The target was the bacterial putative mRNA interferase YoeB.

Target sequence: MALKAPDGKSTRDAVLAPQCLRDLEYWTRTKPKRARRVFKLVRSTLRDPFDGLGKPEPLRGEFAGSWSRRIDGEHRLIYRVTATRVYFLSARDHY

Starting antibody Fv, numbered sequentially along each chain: VH: EVKLVESGGGLVQPGGSLTLSCATSGFTVSDYYMYWVRQTPEKRLEWVAYIDGGYKSKYYSDAVKGRFTISRDNAKNTLFLQMSRLKSEDTAVYYCARVTDWGFEYWGQGTSVTVSS VL: DVVMTQTPLSLPVSLGDQASISCRSSQSSVNKLVGNLLHWYLQKPGQSPKLLIYKVSNRFSGVPDRFSGSGSGTDFTLKISRVEAEDLGVYFCSQQLGGPFVTFGGGTKLEIK

This is the structural model for those sequences.
């Protein structure tokens, strides 16, 4: 069942995959500005998983069903969307 | 009781326009993720358009992108599909449906659209 | 693009028979964390589709236990242990591919011999 936000807007819960958590930890230690960028992308994704920051685009081929947003440069935030949740899968490297 | 009722279908010439409506009751339409799904004369099911509950994001299948517009009127609890530049390939029964992580839980009864010279 | 292929296209049965319907996707299913959003629908004559099985093997509310779903990877099966008259109609599988994207199989008509 999709959850309704108290202010009348639909929101989704965020779920961090273990790899995404490791990527965020890596960025907080090595490139804090990149870590902050990833958090901005996460907030943008929870607000609207299909539009907003980082040029969201659906992936094709073997990654079909996942979406990508650009982190500043060569790295991507990879995620999947269901009716009630956004699963953030990774935040480092791109294919 | 959750209820969805489509209307506005009919016979239209190629290149024509038509607007479908989905009157909903038993839930607030803006709280849910809603789809239009169509069933072709060959009985194939195809998703057409999607609207996000709270953030009004809209997405379209490649077959209809640029020609169809999904929208809703929250005060009337009604979902719409504006169709333009209709083609024979758009001939189908059009359903509105409410969606969860468990798929399409509730479907309307459908409204028929025929695009024919 | 992901394609869902159902077999058979038509399945004639006698009432009380066991029935088995196959659904195959053109590529492997999705992420372990998300699960597999493969669902089954039944469209009885003159009606809209109704949700039957969600996420491969879970029966939707009110669905009799003679219906079961199974499968993994690219291959999925719906079984009906003892077909009743109310089970006749067209069965569709679907794969929800994250975000707004969904693909349906071509359907399998369950009908009397």
């Amino acid at each position: 069942m999709a959850l309704k936000a108290p202010d009348g807007k639909s929101t989704r819960d965020a779920v961090l995959a273990p790899q995404c958590l490791r990527d965020l930890e890596y960025w907080t230690r090595t490139k804090p500005k990149r870590a902050r960028r990833v958090f901005k992308l996460v907030r943008s994704t929870l607000r609207d998983p299909f539009d907003g920051l980082g040029k969201p685009e659906p992936l094709r081929g073997e990654f079909a069903g996942s979406w990508s947003r650009r982190i500043d440069g060569e790295h991507r935030l990879i995620y999947r969307v269901t009716a009630t949740r956004v699963y953030f899968l990774s935040a480092r490297d791109h294919y | 009781e959750v209820k969805l009722v489509e209307s506005g279908g009919g016979l239209v010439q190629p290149g024509g326009s038509l607007t479908l409506s989905c009157a909903t009751s038993g839930f607030t339409v803006s709280d849910y993720y809603m789809y239009w799904v169509r069933q072709t004369p060959e009985k194939r099911l195809e998703w057409v358009a999607y609207i996000d509950g709270g953030y009004k994001s809209k997405y379209y299948s490649d077959a209809v992108k640029g020609r169809f517009t999904i929208s809703r009127d929250n005060a009337k609890n009604t979902l719409f599909l504006q169709m333009s530049r209709l083609k024979s390939e758009d001939t189908a029964v059009y359903y509105c449906a409410r969606v969860t992580d468990w798929g399409f839980e509730y479907w309307g009864q459908g409204t028929s659209v025929t695009v024919s010279s | 693009d992901v394609v869902m292929t159902q077999t058979p296209l038509s399945l004639p049965v006698s009432l009380g028979d066991q029935a088995s319907i196959s659904c195959r996707s053109s590529q492997s299913s999705v992420n372990k964390l998300v699960g597999n959003l493969l669902h089954w629908y039944l469209q009885k004559p003159g009606q809209s589709p109704k949700l039957l099985i969600y996420k491969v093997s879970n029966r939707f509310s009110g669905v009799p236990d003679r219906f079961s779903g199974s499968g993994s990877g690219t291959d999925f099966t719906l079984k009906i242990s003892r077909v009743e008259a109310e089970d006749l109609g067209v069965y569709f599988c679907s794969q929800q591919l994250g975000g707004p994207f969904v693909t349906f199989g071509g359907g399998t008509k369950l009908e009397i011999k």

All structures and changes in binding described here were predicted by computer, and none was measured at the bench.

Heavy Asp101Glu and light Leu97Trp, both in CDR3 loops, were predicted to leave binding about as it was. Heavy Asp101 had hydrogen-bonded to target Thr82, Ala83 and Thr84, whereas the longer glutamate kept only a bond to Thr84. Light Trp97 lay against target Ala64 but gave up a backbone bond to Gly65. The starting design remained the template, the best design so far and the basis for the next mutant.

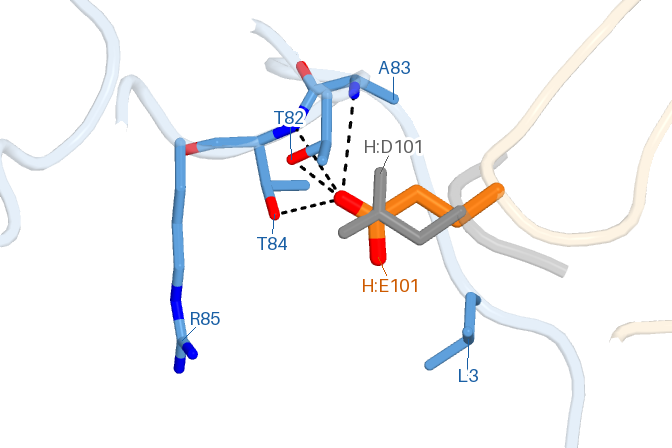
Heavy Asp101Glu near target Thr82, Ala83 and Thr84, with the old side chain gray, the new one orange and the target blue. Each close-up shows one of several predicted models, with close polar atoms joined by dashes; the description keeps to bonds found in a majority of the models.

Compared with the template, the mutant carrying light Val30Ala and Leu97Asn showed essentially no change in predicted affinity. In CDR-L1, Ala30 only grazed target Arg80. Light Asn97 kept the bond to target Gly65, which ran between backbones and so needed no particular side chain. Neither mutation was kept.

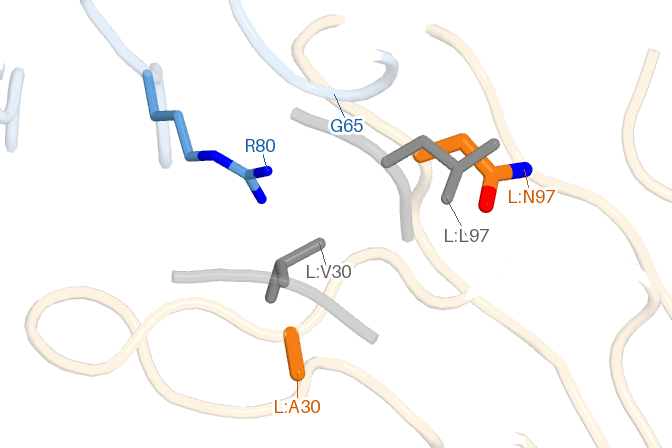
Light Leu97Asn and Val30Ala with target Gly65 and Arg80.

Heavy Tyr33Glu and Ser57Gln made a roughly equivalent binder in the model, although it docked differently. In CDR-H1, Tyr33 had rested on target Arg12 and Ala83, while the acidic Glu33 formed a salt bridge with Arg80. In CDR-H2, position 57 traded a hydrogen bond to target Asp48 for contacts with Pro58 and the Leu59 backbone. The new arrangement offered no advantage, and the template stood.

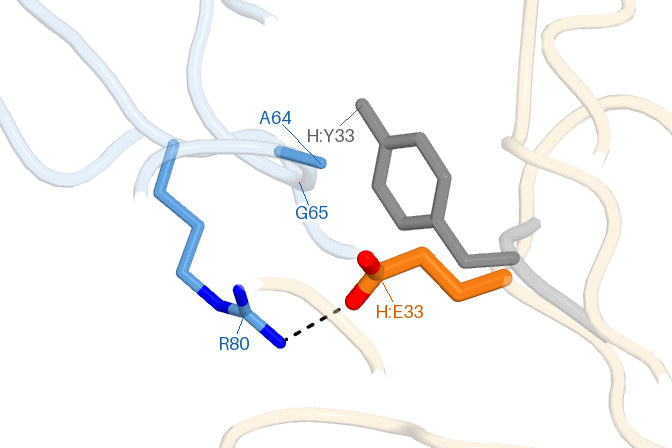
Heavy Tyr33Glu with target Ala64, Gly65 and Arg80, the old binder overlaid on the new pose.

In CDR-L3, light Leu97Gly and Gly99Leu were predicted to strengthen binding. Leu99 kept the backbone pairing with target Val81, added a backbone bond to Trp67, and laid its side chain along Val81, Thr82 and Ala83. The backbone of light Gly97 now bonded to target Arg80 instead of Gly65. The leucine probably covered surface that glycine had left bare, though the mutations were not tested separately. Heavy Asp52 lost its salt bridge to target Arg12, but this mutant still became the template.

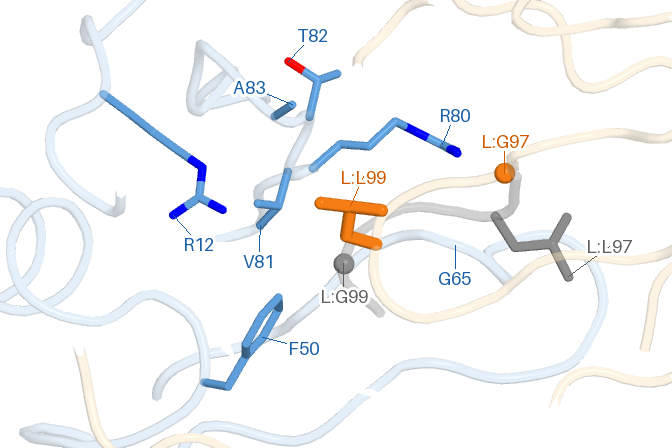
Light Gly99Leu and Leu97Gly with target Gly65, Arg80, Val81, Thr82 and Ala83.

Against this template, the mutant with heavy Tyr33Val and Gly54Pro showed a large gain in predicted affinity. Tyr33 had spread across target Gly8, Lys9, Ser10, Arg12 and Ala83, whereas the compact valine touched only Ala83. Heavy Pro54 settled against target Lys9 and Thr11. Heavy Asp52 regained its salt bridge to target Arg12 and no longer sat near the like-charged Asp48. Removing the bulky ring may have freed Arg12, and proline may have stiffened CDR-H2. Both mutations were carried forward.

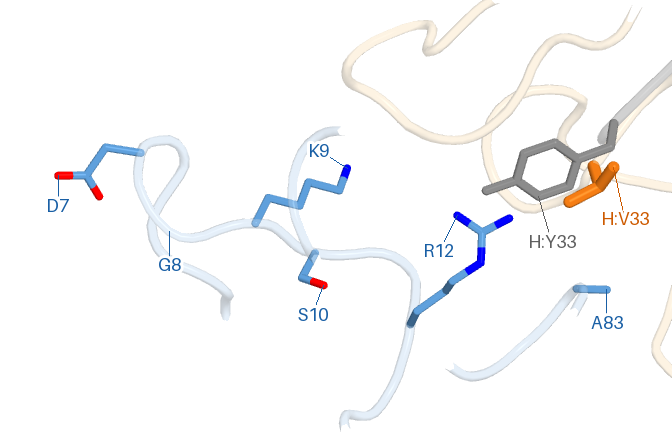
Heavy Tyr33Val with target Gly8, Lys9, Ser10, Arg12 and Ala83.

Relative to the template, heavy Tyr50Phe and light Leu37Ile made a poorer binder in the prediction. Heavy Phe50 still met target Phe50, but without a hydroxyl it could not hydrogen-bond to Arg12. Light Ile37, branched closer to its backbone, lost the leucine's contact with target Thr82. The pose shifted, bringing heavy Asp52 near target Asp48 again. Either mutation could have been responsible, and both were dropped.

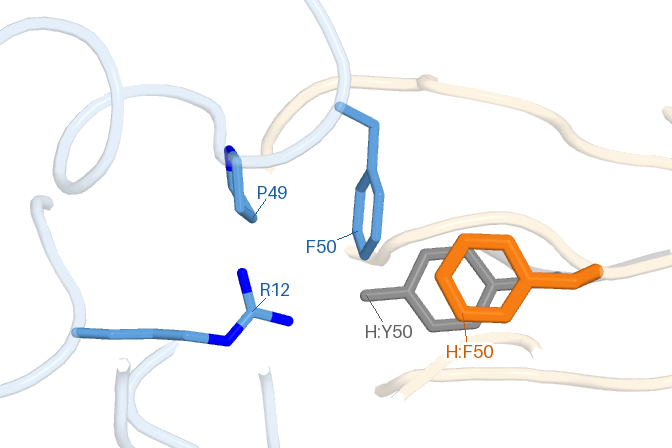
Heavy Tyr50Phe with target Arg12, Pro49 and Phe50.

Heavy Asp52Lys and Gly53Gln, together with light Asn31Leu and Gly97Glu, were predicted to weaken binding greatly. Heavy Lys52 replaced the salt bridge to target Arg12 with a like charge, a plausible cause, while Gln53 merely brushed Thr11. Light Leu31 gained contact with target Tyr87 and Leu89, but Glu97 lost the backbone bond to Arg80. The pose moved, light Leu99 lost its bond to target Trp67, and the mutant was discarded.

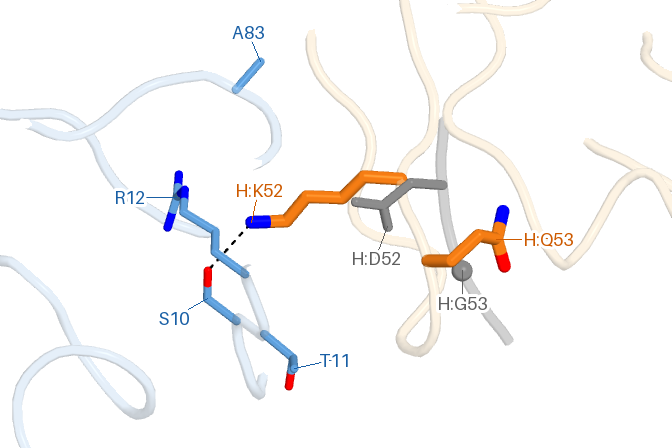
Heavy Asp52Lys and Gly53Gln with target Ser10, Thr11, Arg12 and Ala83, the old binder overlaid on the new pose.

Next to the template, the mutant bearing light Gly97Phe and Leu99Gly showed a large loss of predicted affinity. Phe97 lay on target Ala64 and no longer bonded to Arg80. Gly99 still paired with the target Val81 backbone but lost the leucine's packing and the bond to Trp67, from which light Pro100 and Phe101 also came away. The loop seemed to prefer its bulk at 99 rather than 97, and the template was retained.

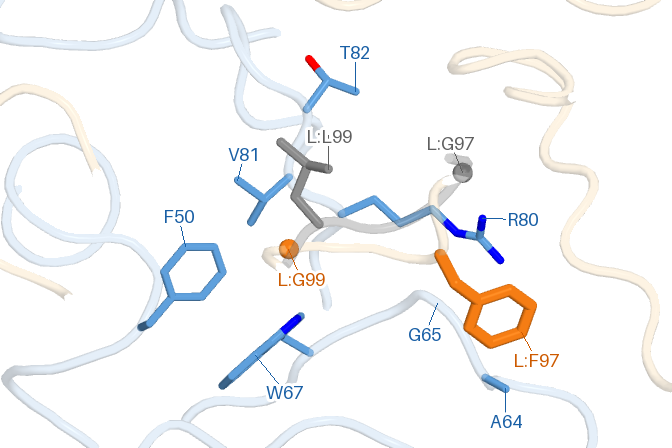
Light Leu99Gly and Gly97Phe with target Ala64, Trp67, Arg80, Val81 and Thr82.

Heavy Asp101Ser and light Gln27Tyr yielded a weaker predicted binder than the template. The short, neutral serine lost the aspartate's hydrogen bonds to target Thr82, Ala83 and Thr84. In CDR-L1, Tyr27 made fuller contact with target Gly61 and Glu62, but this apparently did not compensate. Neither mutation was adopted.

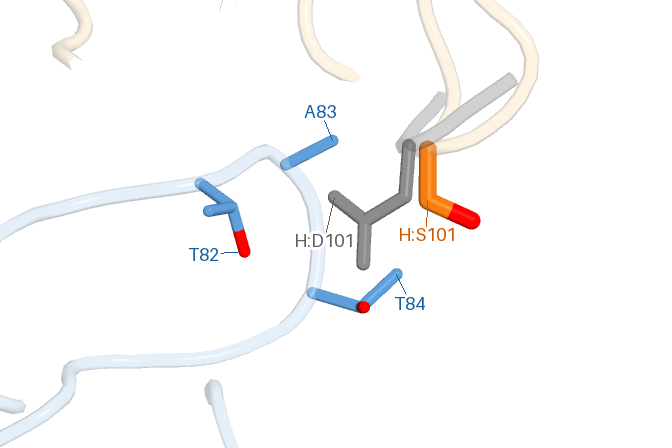
Heavy Asp101Ser with target Thr82, Ala83 and Thr84.

Light Leu99Ser and Pro100Gly, neighbors in CDR-L3, were predicted to weaken binding severely. The mutant could not be placed reliably on the target, so its contacts were unknown. In the template, Leu99 had covered target Val81 to Ala83, and Pro100 had leaned on Phe50 and Trp67. Removing both nonpolar side chains probably cost packing and made the loop more flexible. The template was unchanged.

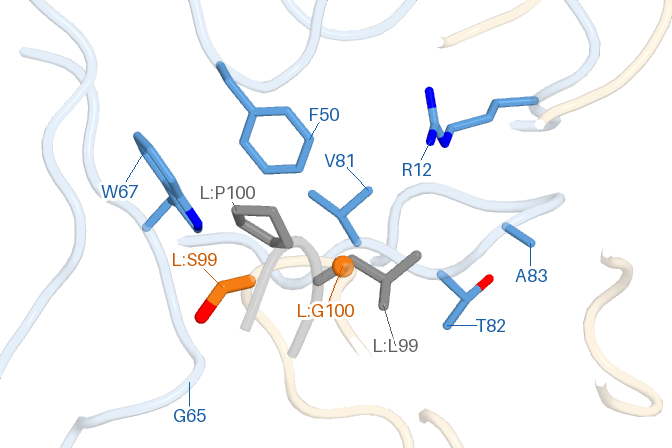
Light Leu99Ser and Pro100Gly with target Phe50, Trp67, Val81, Thr82 and Ala83.

In comparison with the template, the mutant with light Gly97Leu and Phe101Leu showed a drop in predicted affinity. Leu97 preserved the backbone bond to target Arg80. Light Leu101, however, touched target Ala64 instead of Pro58 and Trp67, whose rings had suited the flat phenylalanine. That lost packing was the more visible explanation, though a cost from Leu97 could not be excluded. Both mutations were set aside.

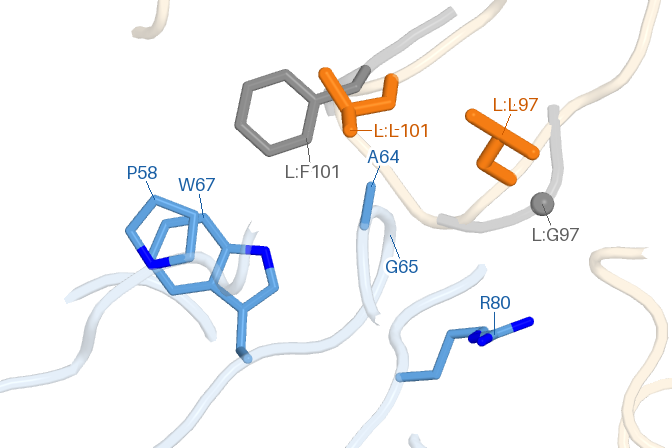
Light Gly97Leu and Phe101Leu with target Pro58, Ala64, Trp67 and Arg80.

Heavy Asp101His and light Leu33Tyr made the antibody a poorer binder in the model. Like serine, histidine failed to reproduce the hydrogen bonds to target Thr82, Ala83 and Thr84, suggesting that this site favored a carboxylate. Light Tyr33 stayed on target Ala17 and Tyr87, exchanging Val15 for Pro18. Light Leu99 also lost its bond to target Trp67. The template stayed in place.

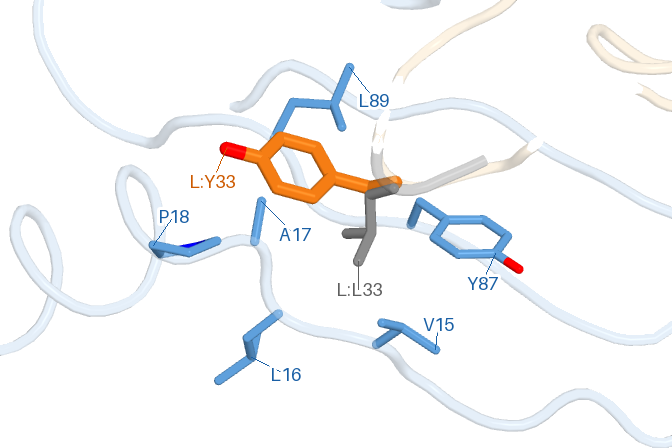
Light Leu33Tyr with target Val15, Ala17, Pro18, Tyr87 and Leu89.

Heavy Val33Thr, combined with light Leu33Val, Leu99Lys and Phe101Leu, was predicted to weaken binding sharply. No dependable docking emerged, so no new contacts could be read. All the replaced residues had made nonpolar contacts, and a charged lysine seemed especially ill suited to the leucine's place along target Val81 to Ala83. The blame could not be divided, and none of the mutations was kept.

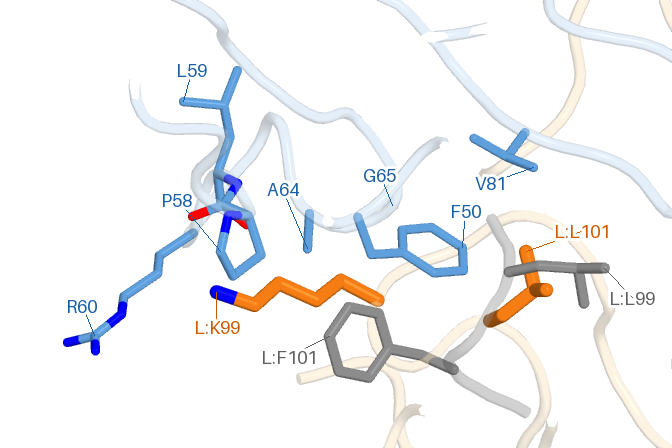
Light Leu99Lys and Phe101Leu, overlaid on the earlier design's pose, with target Phe50, Pro58, Ala64 and Val81.

Set against the template, the mutant carrying heavy Tyr55Asn and light Leu33Ile showed about the same predicted affinity. Heavy Asn55 gave up the tyrosine's contacts with target Lys9 and Arg47. Light Ile33 remained on target Ala17 and Tyr87 and reached Leu89 in place of Val15. Either the tyrosine contributed little or the isoleucine offset its loss, and the template was not replaced.

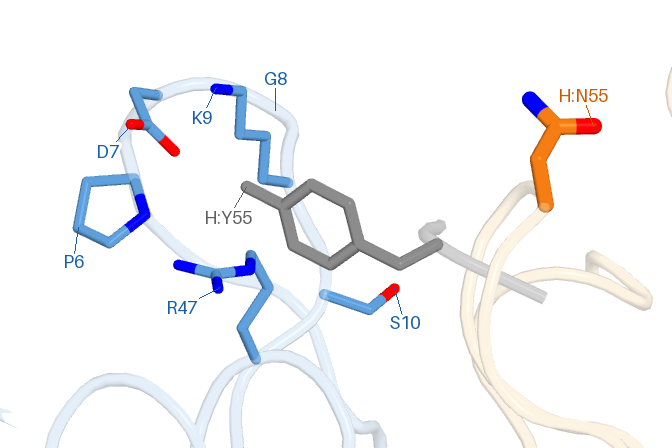
Heavy Tyr55Asn with target Lys9, Ser10 and Arg47.

Relative to the template, heavy Val99Leu with light Ser29Phe, Asn31His and Val34Ile made a better predicted binder. In CDR-L1, Phe29 bonded to target Arg80 through its backbone, His31 rested more fully on Leu89, and Ile34 kept the contacts with Arg80 and Tyr87. Heavy Leu99 only skimmed target Gly8 and Ala83. The pose shifted, and heavy Asp31 gained a salt bridge to target Lys9 and a backbone bond to Ser10, while light Leu99 left Ala83. The benefit may have come partly from this reseating, and all four mutations entered the template.

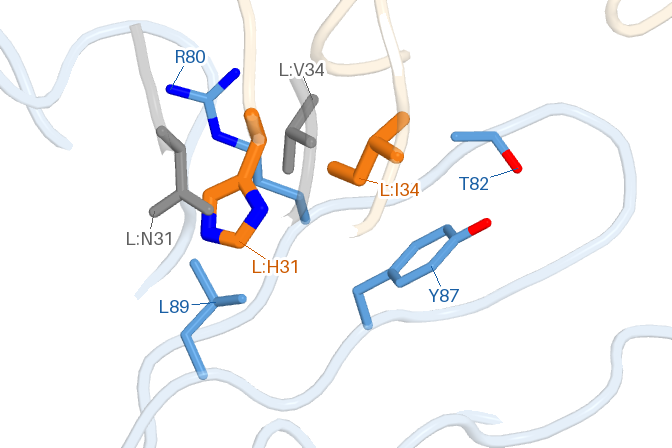
Light Val34Ile and Asn31His with target Arg80, Thr82, Tyr87 and Leu89.

Heavy Lys58Thr in CDR-H2 and light Phe60Tyr in CDR-L2 were predicted to leave binding essentially unchanged. Neither position held a steady contact with the target before or after. The salt bridge from heavy Asp31 to target Lys9 disappeared without evident cost, suggesting that it was dispensable. The template was kept.

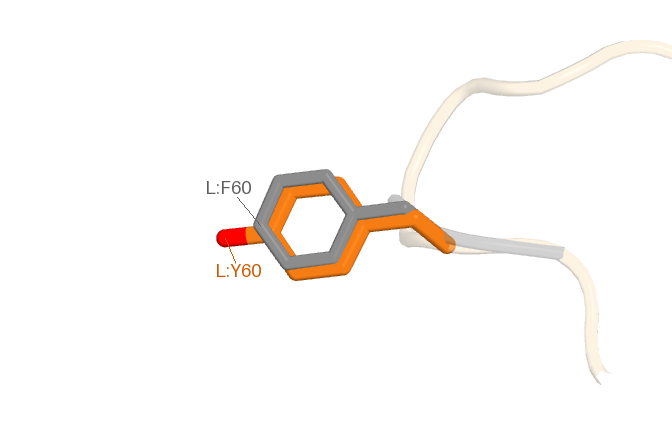
Light Phe60Tyr, with no target residue close enough to draw.

Compared with the template, the mutant pairing heavy Lys58Thr with light Lys32Glu showed no real change in predicted affinity. Neither site engaged the target, which probably explained why even a charge reversal was tolerated. Heavy Trp102 lost contact with target Lys4, and the mutations were not carried forward.

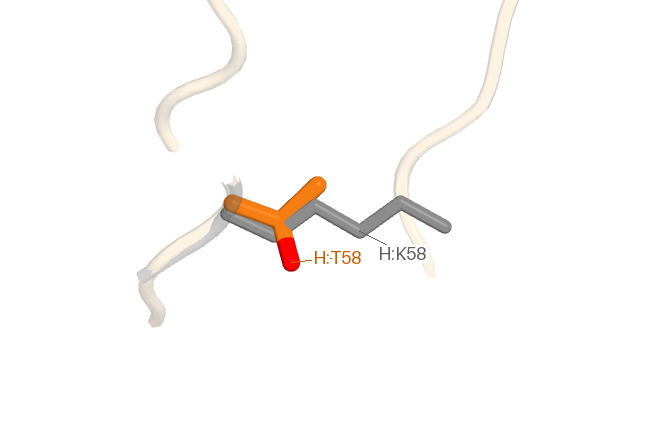
Heavy Lys58Thr, with no target residue close enough to draw.

The best design therefore carried heavy Tyr33Val, Gly54Pro and Val99Leu, and light Ser29Phe, Asn31His, Val34Ile, Leu97Gly and Gly99Leu. It had a confidently modelled interface and was predicted to bind far better than the start.

Final sequence: VH: EVKLVESGGGLVQPGGSLTLSCATSGFTVSDYVMYWVRQTPEKRLEWVAYIDGPYKSKYYSDAVKGRFTISRDNAKNTLFLQMSRLKSEDTAVYYCARLTDWGFEYWGQGTSVTVSS VL: DVVMTQTPLSLPVSLGDQASISCRSSQSFVHKLIGNLLHWYLQKPGQSPKLLIYKVSNRFSGVPDRFSGSGSGTDFTLKISRVEAEDLGVYFCSQQGGLPFVTFGGGTKLEIK

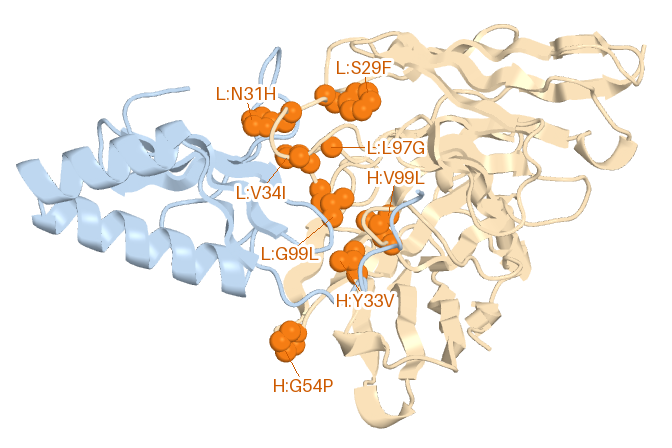
The whole final complex, with the target pale blue, the binder pale orange and side chains that differ from the start as orange spheres.

Because mutations always came in groups, the lessons about single positions were inferences. Most consistently, the predictions favored a CDR-L3 with glycine at light 97, leucine at 99 against target Val81 and Thr82, and the rings of light Pro100 and Phe101 against target Phe50, Pro58 and Trp67. Nearby, they favored aliphatic residues at light 33, 34 and 37 over target Ala17, Tyr87, Arg80 and Thr82, with light His31 on target Leu89.

On the heavy chain, the predictions favored a compact valine at 33 together with proline at 54, the Tyr50 hydroxyl and acidic Asp52 facing target Arg12, and a carboxylate at 101 by target Thr82 to Thr84. They argued against a positive charge facing target Arg12, serine or histidine at heavy 101, loss of the aromatic ring at light 101, and above all glycine, serine or lysine in place of light Leu99.